The target is a globin domain-containing protein from Actinomadura.

Target sequence: MMLVDPQKLKDNFALVAVNGVDVAEYFYADLFAREPQLRSLFPAGMSKQHEVLLGALSEIVSTVDDQDELVPFLRDLGRRHHDFGVLDEHYAPVGASLIATLAYFTGPGWTEDLERDWRAAYGLVAKVMSDAATELVS

Starting nanobody (VHH), numbered sequentially along the chain: EVQLVESGGGLVQPGRSLTLSCAASGFTVYTAGTGWYRQAPGKQRELVAAIFRGITGYADSVKGRFTISRDNAKNSIYLQMNSLRPEDTALYYCARKIRVRGELVTVWGQGTQVTVSS

Folding the sequences together gives this model.
């Protein structure tokens, strides 16, 4: 899977992230609507999780064109998610929620090309994370 | 009370540069992201540049010409605008999100006018 245009992703993310923790709030609301059972993995108060999500997304986006930095970060993140109780089946609805969130905050500027680029980036991210989690089981 | 004050606007010739600044005064409890918006006559306000955790992004119409930066010690953000064009004529606003009594709110400045004309 080829990463098409890292700067386009960085531009879109920065413009979306001006909305701050509203982005994370929307993401989790959408995710929990798709997968109600996931709510129990999280505490009642979500403010820490909102900041942690924004931080992780920022790290991924800032290193999206530098695999030597990105891949070790994603492998560690994947192992931590496995320890948290995230299953392989959760990556698809998480990706759907992330894409929906980016589209919502982007508004009229959201295009099929931008969505395709984000889906490709998420696919790579999810693959690296899930592979790292699977390696630990052995 | 938190206030945002833009400055640096003015009348300039095409091809010239301006630096806009946006200074916050009062308390700032939390800022998640920061952006510059502009509104030309008869048009909707548009986000042209943003910065979040060191990641900068630009609208296509200004990419390569505008640069956003932030100085946290001065509680200020800046917009360096190079190679200005008549279509950059607009009222420019900064915006920051802050947390007030547990609520995340957007604070807008009053705006600073940039006019690019011969």
């Amino acid at each position: 899977m080829m990463l098409v245009d890292p700067q386009k992703l960085k531009d879109n993310f920065a413009l979306v992230a001006v909305n701050g923790v509203d982005v994370a709030e929307y993401f989790y609301a959408d995710l929990f609507a798709r997968e109600p059972q996931l709510r129990s993995l999280f505490p009642a108060g979500m403010s820490k999780q909102h900041e942690v999500l924004l931080g992780a997304l920022s790290e991924i986006v800032s290193t999206v064109d530098d695999q030597d930095e990105l891949v070790p970060f994603l492998r560690d993140l994947g192992r931590r998610h496995h320890d948290f109780g995230v299953l392989d089946e959760h990556y698809a609805p998480v990706g759907a929620s992330l894409i929906a969130t980016l589209a919502y905050f982007t508004g009229p500027g959201w295009t099929e090309d931008l969505e395709r680029d984000w889906r490709a980036a998420y696919g790579l991210v999810a693959k690296v994370m899930s592979d790292a989690a699977t390696e630990l089981v052995s | 009370e938190v206030q945002l004050v833009e400055s640096g606007g003015g009348l300039v010739q095409p091809g010239r540069s301006l630096t806009l600044s946006c200074a916050a005064s009062g308390f700032t409890v939390y800022t998640a992201g920061t952006g510059w918006y502009r509104q030309a006559p008869g048009k909707q306000r548009e986000l042209v540049a943003a910065i979040f955790r060191g990641i900068t992004g630009y609208a296509d119409s200004v990419k390569g010409r505008f640069t956003i930066s932030r100085d946290n010690a001065k509680n200020s953000i800046y917009l360096q605008m190079n190679s200005l064009r008549p279509e950059d004529t607009a009222l420019y606003y900064c915006a920051r999100k802050i947390r007030v009594r547990g609520e995340l709110v957007t604070v807008w400045g009053q705006g600073t006018q940039v006019t690019v004309s011969s």

All structures and changes in binding described here are computed predictions, not measurements.

Trial 1 makes the substitution p.Gly33Trp in the binder's CDR1, where glycine only grazes target Val18. The calculation strongly disfavors it. No reliable pose emerges, so the likely explanation, an indole too bulky for the space, remains an inference. The starting design stays the incumbent, the best so far and the basis for the next trial.

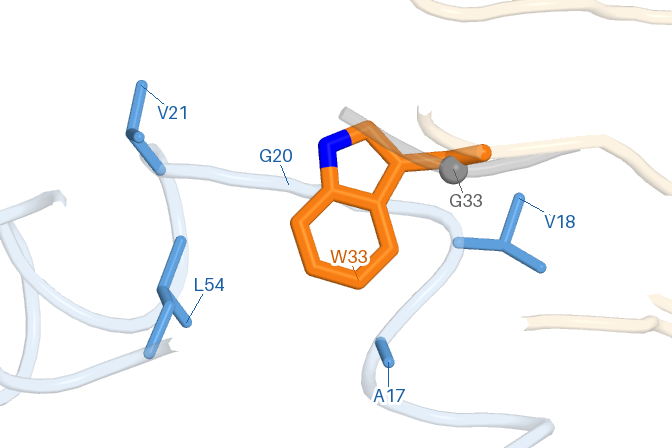
Close-up of p.Gly33Trp, with the old residue in gray, the new side chain in orange and target Ala17, Val18, Gly20, Val21 and Leu54 in blue. Each close-up shows one of several predicted models, with close polar atoms joined by dashes; the text goes by what most predictions agree on, which may be fewer bonds.

Trial 2 tests p.Thr34Ala at the next CDR1 position, which also brushes target Val18. The variant is a poorer predicted binder. Alanine keeps that light contact, but binder Arg53 loses its salt bridge to target Glu51, and binder Leu104 leaves target Val21. Threonine may help support the surrounding loops.

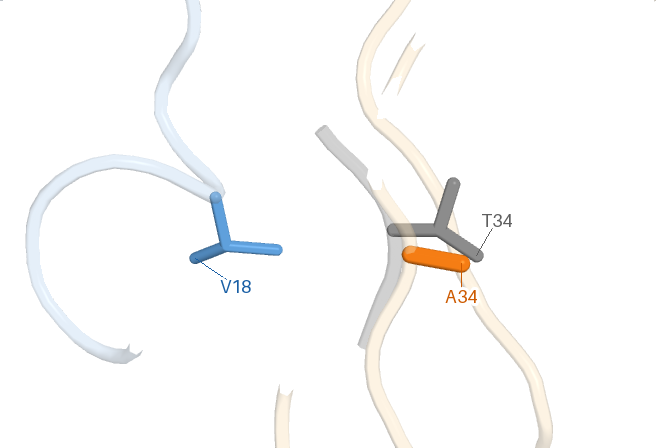
The substitution p.Thr34Ala beside target Val18.

Trial 3 pairs p.Arg53Lys in CDR2 with p.Lys97Thr in CDR3. Arg53 forms a salt bridge with target Glu51 and rests on target Gly55 and Ser58, while Lys97 lies against target Asn19 and pairs with target Asp22. The combination is predicted to diminish binding. Lys53 keeps the packing and Thr97 hydrogen-bonds to the backbone of target Val18, but both salt bridges disappear. Either loss could be responsible.

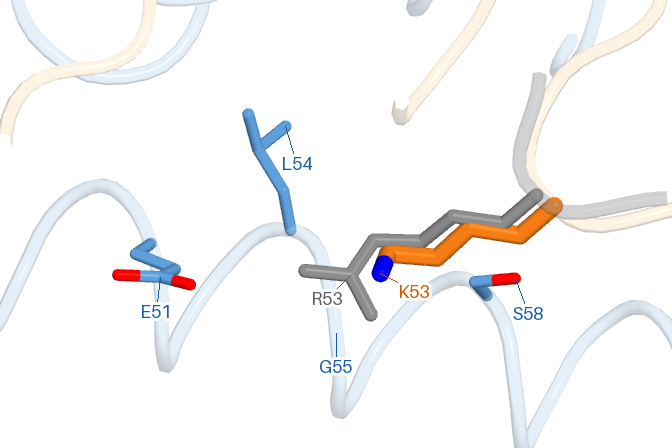
View of p.Arg53Lys with target Glu51, Leu54, Gly55 and Ser58.

Trial 4 combines p.Ala32Phe with p.Arg53Lys. Ala32 in CDR1 has no persistent target contact, whereas Arg53 meets target Glu51, Gly55 and Ser58. The pair is disfavored by the calculation. Phe32 finds no steady partner, Lys53 retains only target Ser58, and binder Tyr58 loses its backbone hydrogen bond to target Asp11. The lost polar contacts may matter, though neither substitution is isolated.

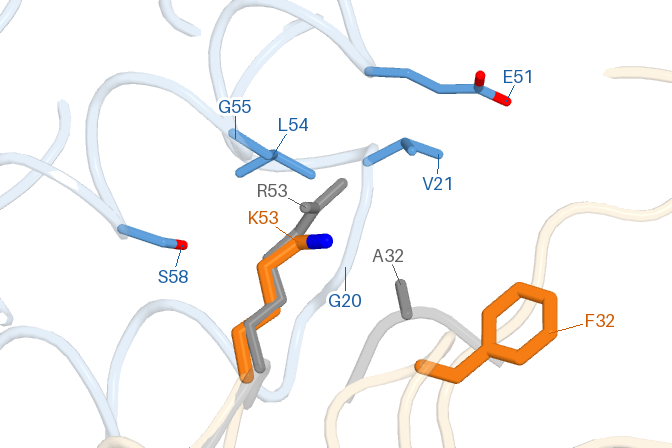
The substitutions p.Arg53Lys and p.Ala32Phe with target Gly20, Val21, Glu51, Leu54, Gly55 and Ser58.

Trial 5 applies p.Gly33Leu to the CDR1 glycine that skims target Val18. The result is a much poorer predicted binder. Leu33 presses against target Gly20, and binder Phe52 picks up target Ser58. Fitting leucine here may displace the binder at a cost the added contacts cannot repay.

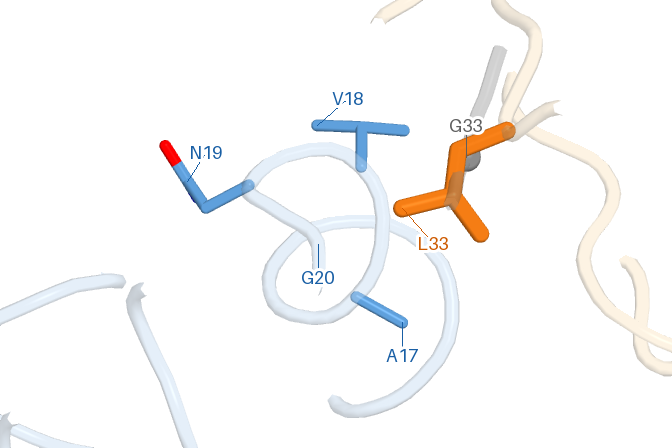
Close-up of p.Gly33Leu with target Ala17, Val18, Asn19 and Gly20.

Trial 6 introduces p.Arg99Ala in CDR3, where arginine makes only glancing contact with target Val21. The calculation disfavors the change. Ala99 has no lasting contact, and the backbone hydrogen bond from binder Tyr58 to target Asp11 is lost. One possibility is that the positive charge helps near acidic target Asp22 and Glu25 even without a direct bridge.

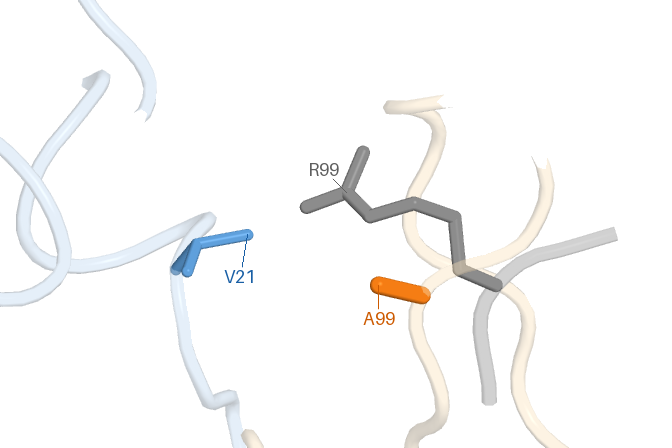
The substitution p.Arg99Ala beside target Val21.

Trial 7 makes p.Gly57Lys in CDR2, at a glycine lightly touching Asp11, Ala14 and Leu15 on a target helix. It is predicted to diminish binding greatly. The complex cannot be modelled with confidence. Glycine probably lets the binder backbone approach this helix too closely for a long side chain to fit.

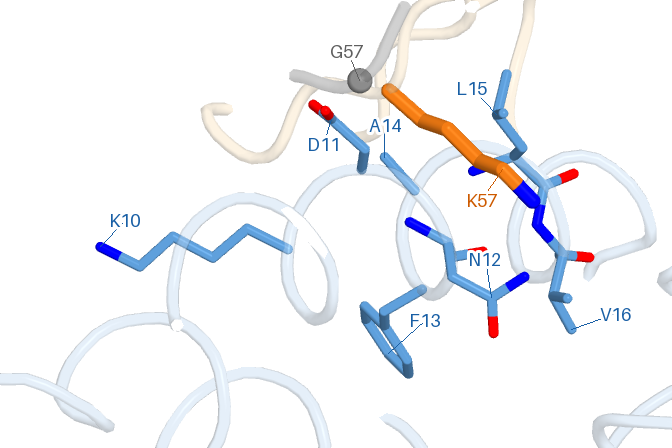
The p.Gly57Lys variant laid onto the earlier design's pose, with target Lys10 through Val16.

Trial 8 joins two CDR2 substitutions, p.Arg53Asn and p.Gly57Leu. Arg53 engages target Glu51, Gly55 and Ser58, and Gly57 skirts target Asp11, Ala14 and Leu15. This variant is heavily disfavored by the calculation. Again there is no dependable pose. Crowding at position 57 would agree with trial 7, although removing the arginine may contribute.

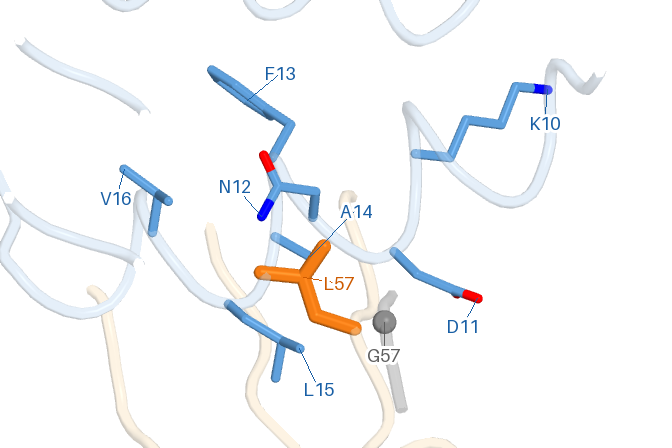
The substitution p.Gly57Leu, with the variant laid onto the earlier design's pose beside target Lys10 through Val16.

Trial 9 tests p.Ile55Val in CDR2, where isoleucine nestles among the target's helical residues Lys10, Phe13, Ser58, Val61 and Ser62. The substitution is predicted to boost binding, and the variant becomes the incumbent. Val55 keeps these partners except Val61, and binder Phe52 gains target Ser58. Valine is still branched and hydrophobic but one carbon smaller, which may let the loop settle more comfortably.

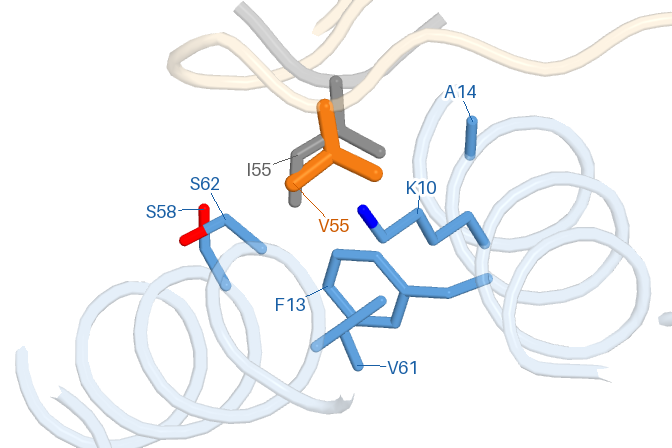
View of p.Ile55Val with target Lys10, Phe13, Ala14, Ser58, Val61 and Ser62.

Trial 10 introduces p.Thr34Ser at the CDR1 threonine that brushes target Val18. This gives a poorer predicted binder than the incumbent. Serine makes the same faint contact, so the contacts do not explain the result. Like alanine, it lacks threonine's beta branch, which may steady the local backbone.

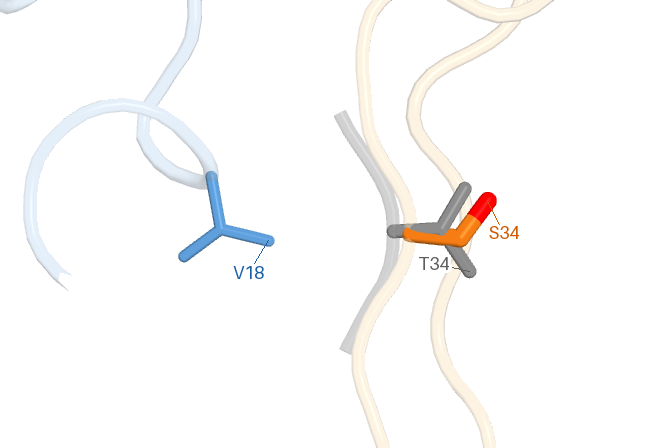
Close-up of p.Thr34Ser with target Val18.

Trial 11 makes p.Leu104Arg in CDR3, where leucine leans on target Val21. The calculation favors it, and Arg104 joins Val55 in the incumbent. Arginine lies along target Asp22 and forms salt bridges with both Asp22 and Glu25. A long, positively charged side chain appears to suit this acidic patch better than a purely hydrophobic one.

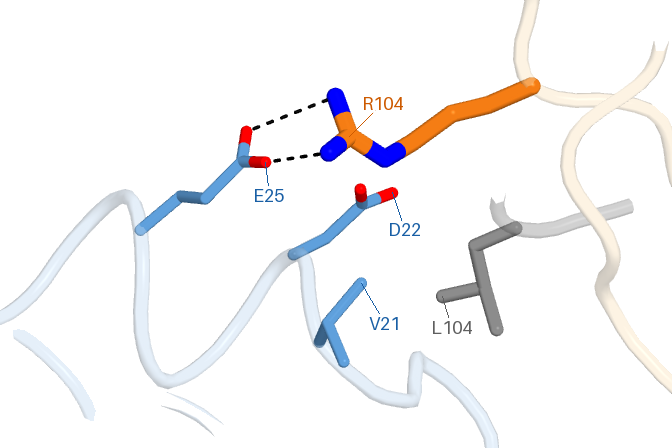
The substitution p.Leu104Arg, with the old binder laid onto the new pose beside target Val21, Asp22 and Glu25.

Trial 12 combines p.Gly54His in CDR2 with p.Arg104Lys in CDR3. Gly54 grazes target Ser58 and Ser62, while Arg104 bridges target Asp22 and Glu25. Predicted binding is essentially unchanged, and the incumbent stays. His54 remains peripheral, and Lys104 keeps the packing and bridge to Asp22 but loses Glu25. The Glu25 bridge may be dispensable, unless the histidine offsets its loss.

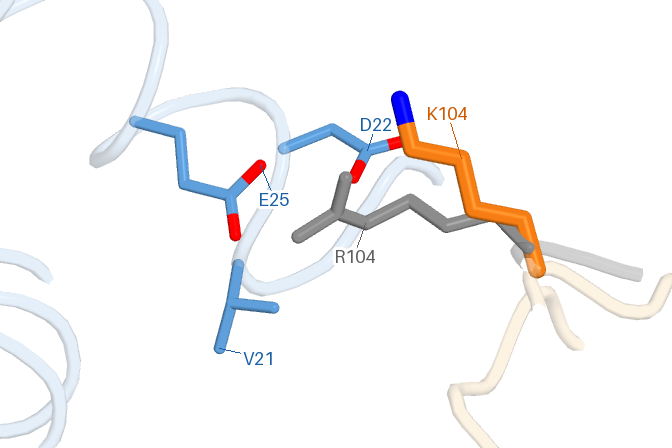
View of p.Arg104Lys with target Val21, Asp22 and Glu25.

Trial 13 tests p.Thr56Tyr in CDR2, where threonine lightly touches target Gln7, Lys10, Asp11 and Ala14. The calculation shows no clear preference, so Thr56 is retained. Tyrosine makes the same marginal contacts, and binder Val55 adds packing against target Ala14. The ring probably points away from the tightest part of the interface.

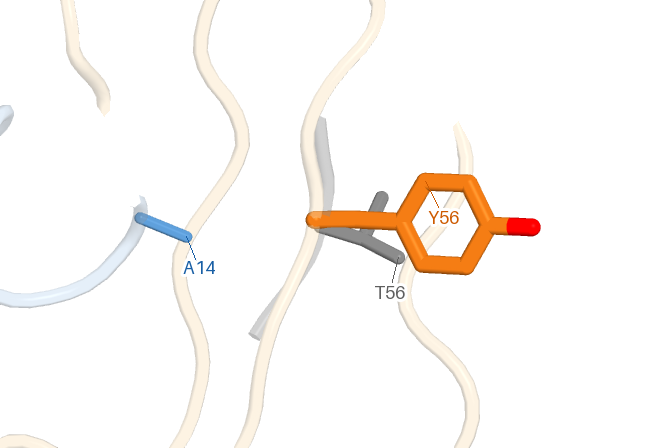
The substitution p.Thr56Tyr beside target Ala14.

Trial 14 pairs p.Ala50Trp with p.Tyr58Asn, both in CDR2. Ala50 sits against target Ala14 and Leu15, and Tyr58 makes a backbone hydrogen bond to target Asp11. The variant is a far poorer predicted binder. It yields no trustworthy pose. Tryptophan may overfill a space suited to a methyl group, though loss of the tyrosine ring could also matter.

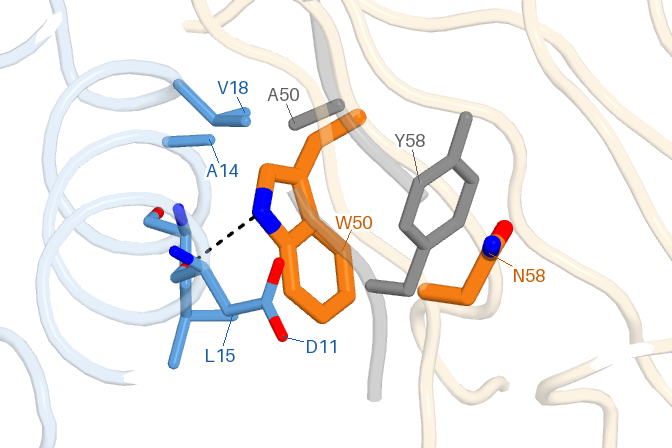
Close-up of p.Ala50Trp and p.Tyr58Asn with target Asp11, Ala14, Leu15 and Val18.

Trial 15 makes p.Thr56Trp and p.Arg104His. Thr56 skims target Gln7, Lys10, Asp11 and Ala14, and Arg104 pairs with target Asp22 and Glu25. The variant is about as good a predicted binder as the incumbent and is not carried forward. Trp56 keeps the light contacts, binder Val55 again gains target Ala14, and His104 packs against and hydrogen-bonds to Asp22. A polar contact with Asp22 may suffice, although compensation from CDR2 is possible.

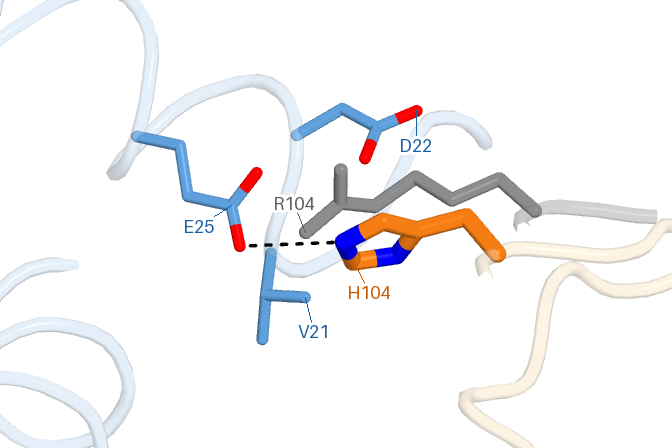
The substitution p.Arg104His with target Val21, Asp22 and Glu25.

Trial 16 applies p.Gly33Leu to the present incumbent, whose Gly33 brushes target Ala17 and Val18. It is predicted to diminish binding sharply. Leu33 packs against target Ala17, Val18 and Gly20. As in trial 5, the added contact probably reflects a side chain too large for the site.

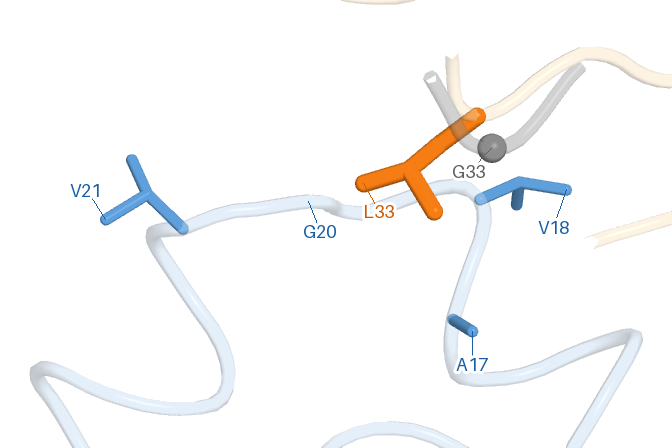
View of p.Gly33Leu with target Ala17, Val18, Gly20 and Val21.

Trial 17 combines p.Ala50Leu with p.Tyr58Asn, replacing the alanine against target Ala14 and Leu15 and the tyrosine whose backbone bonds to target Asp11. The calculation strongly disfavors the pair. No convincing pose is found. Crowding at position 50 is again plausible, but trial 14 shares p.Tyr58Asn, which could equally explain both results.

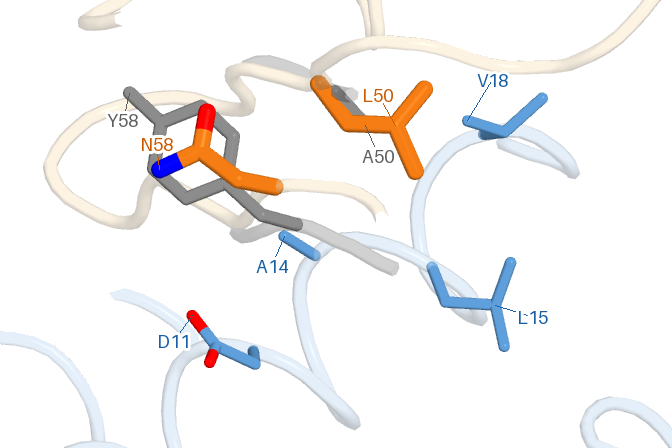
The substitutions p.Ala50Leu and p.Tyr58Asn with target Asp11, Ala14, Leu15 and Val18.

Trial 18 pairs p.Gly33Ala with p.Thr34Ile in CDR1. Gly33 grazes target Ala17 and Val18, and Thr34 just reaches Val18. The variant is a better predicted binder and becomes the incumbent. Ala33 rests on target Ala17, while Ile34 keeps the faint Val18 contact. A methyl group may fill a gap that leucine overfills, and isoleucine preserves beta branching, but neither substitution can be credited alone.

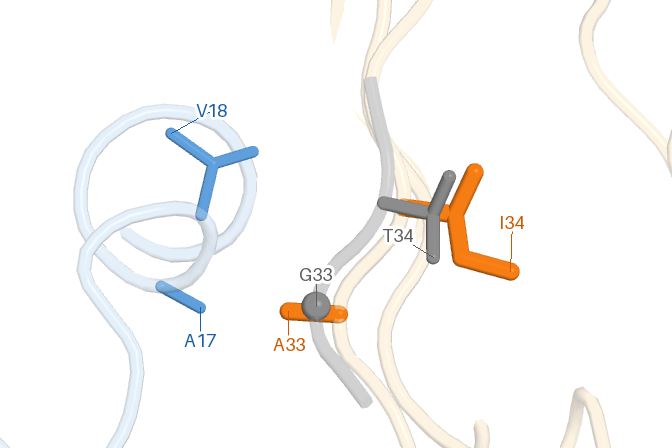
Close-up of p.Gly33Ala and p.Thr34Ile with target Ala17 and Val18.

The best design overall carries p.Gly33Ala, p.Thr34Ile, p.Ile55Val and p.Leu104Arg. It is a far better predicted binder than the start, and its interface is modelled with confidence.

Final sequence: EVQLVESGGGLVQPGRSLTLSCAASGFTVYTAAIGWYRQAPGKQRELVAAIFRGVTGYADSVKGRFTISRDNAKNSIYLQMNSLRPEDTALYYCARKIRVRGERVTVWGQGTQVTVSS

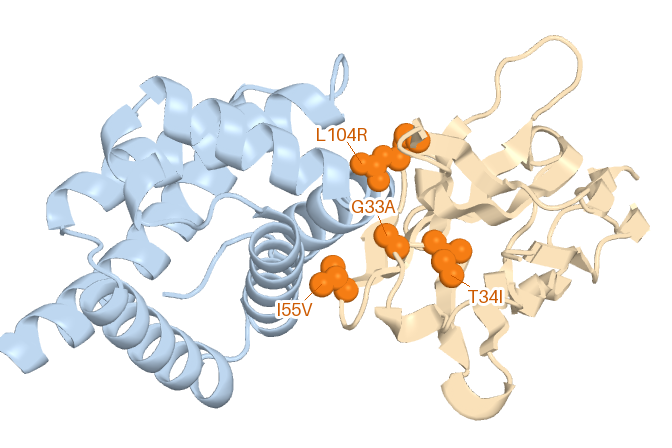
The whole final complex, with the target in pale blue, the binder in pale orange and side chains that differ from the start as orange spheres.

Against this target, the predictions favor a close hydrophobic fit on the helices. Binder Val55, preferred over isoleucine, meets target Lys10, Phe13, Ser58, Ser62 and, in the final model, Val61. The ring of binder Phe52 covers target Phe13, Ala17, Leu54 and Ser58, while framework Leu47 and CDR2 Ala50 together cover target Ala14, Leu15 and Val18. In CDR1, the favored pairing is a small alanine at 33 with a beta-branched residue at 34.

Around this core, the predictions favor basic or hydrogen-bonding partners for the target's polar residues. Binder Arg104 bridges target Asp22 and Glu25, binder Arg99 also bridges Glu25, and target Asp11 is held by framework Lys63 and the backbone of binder Tyr58. Binder Arg53 and Lys97 end up contacting target Ser58 and Asn19, respectively, without their initial salt bridges. Binder Leu47, Phe52 and Lys63 are never varied, so their roles rest on modelled contacts alone.

Binder positions 54 and 56 accept the larger rings tried, with no clear predicted gain. The predictions argue against trimming position 34 to alanine or serine, or Arg99 to alanine, and every combination replacing Arg53 is disfavored. Above all, they favor avoiding bulky side chains at 33 and 57, and avoiding a larger residue at 50 together with asparagine at 58.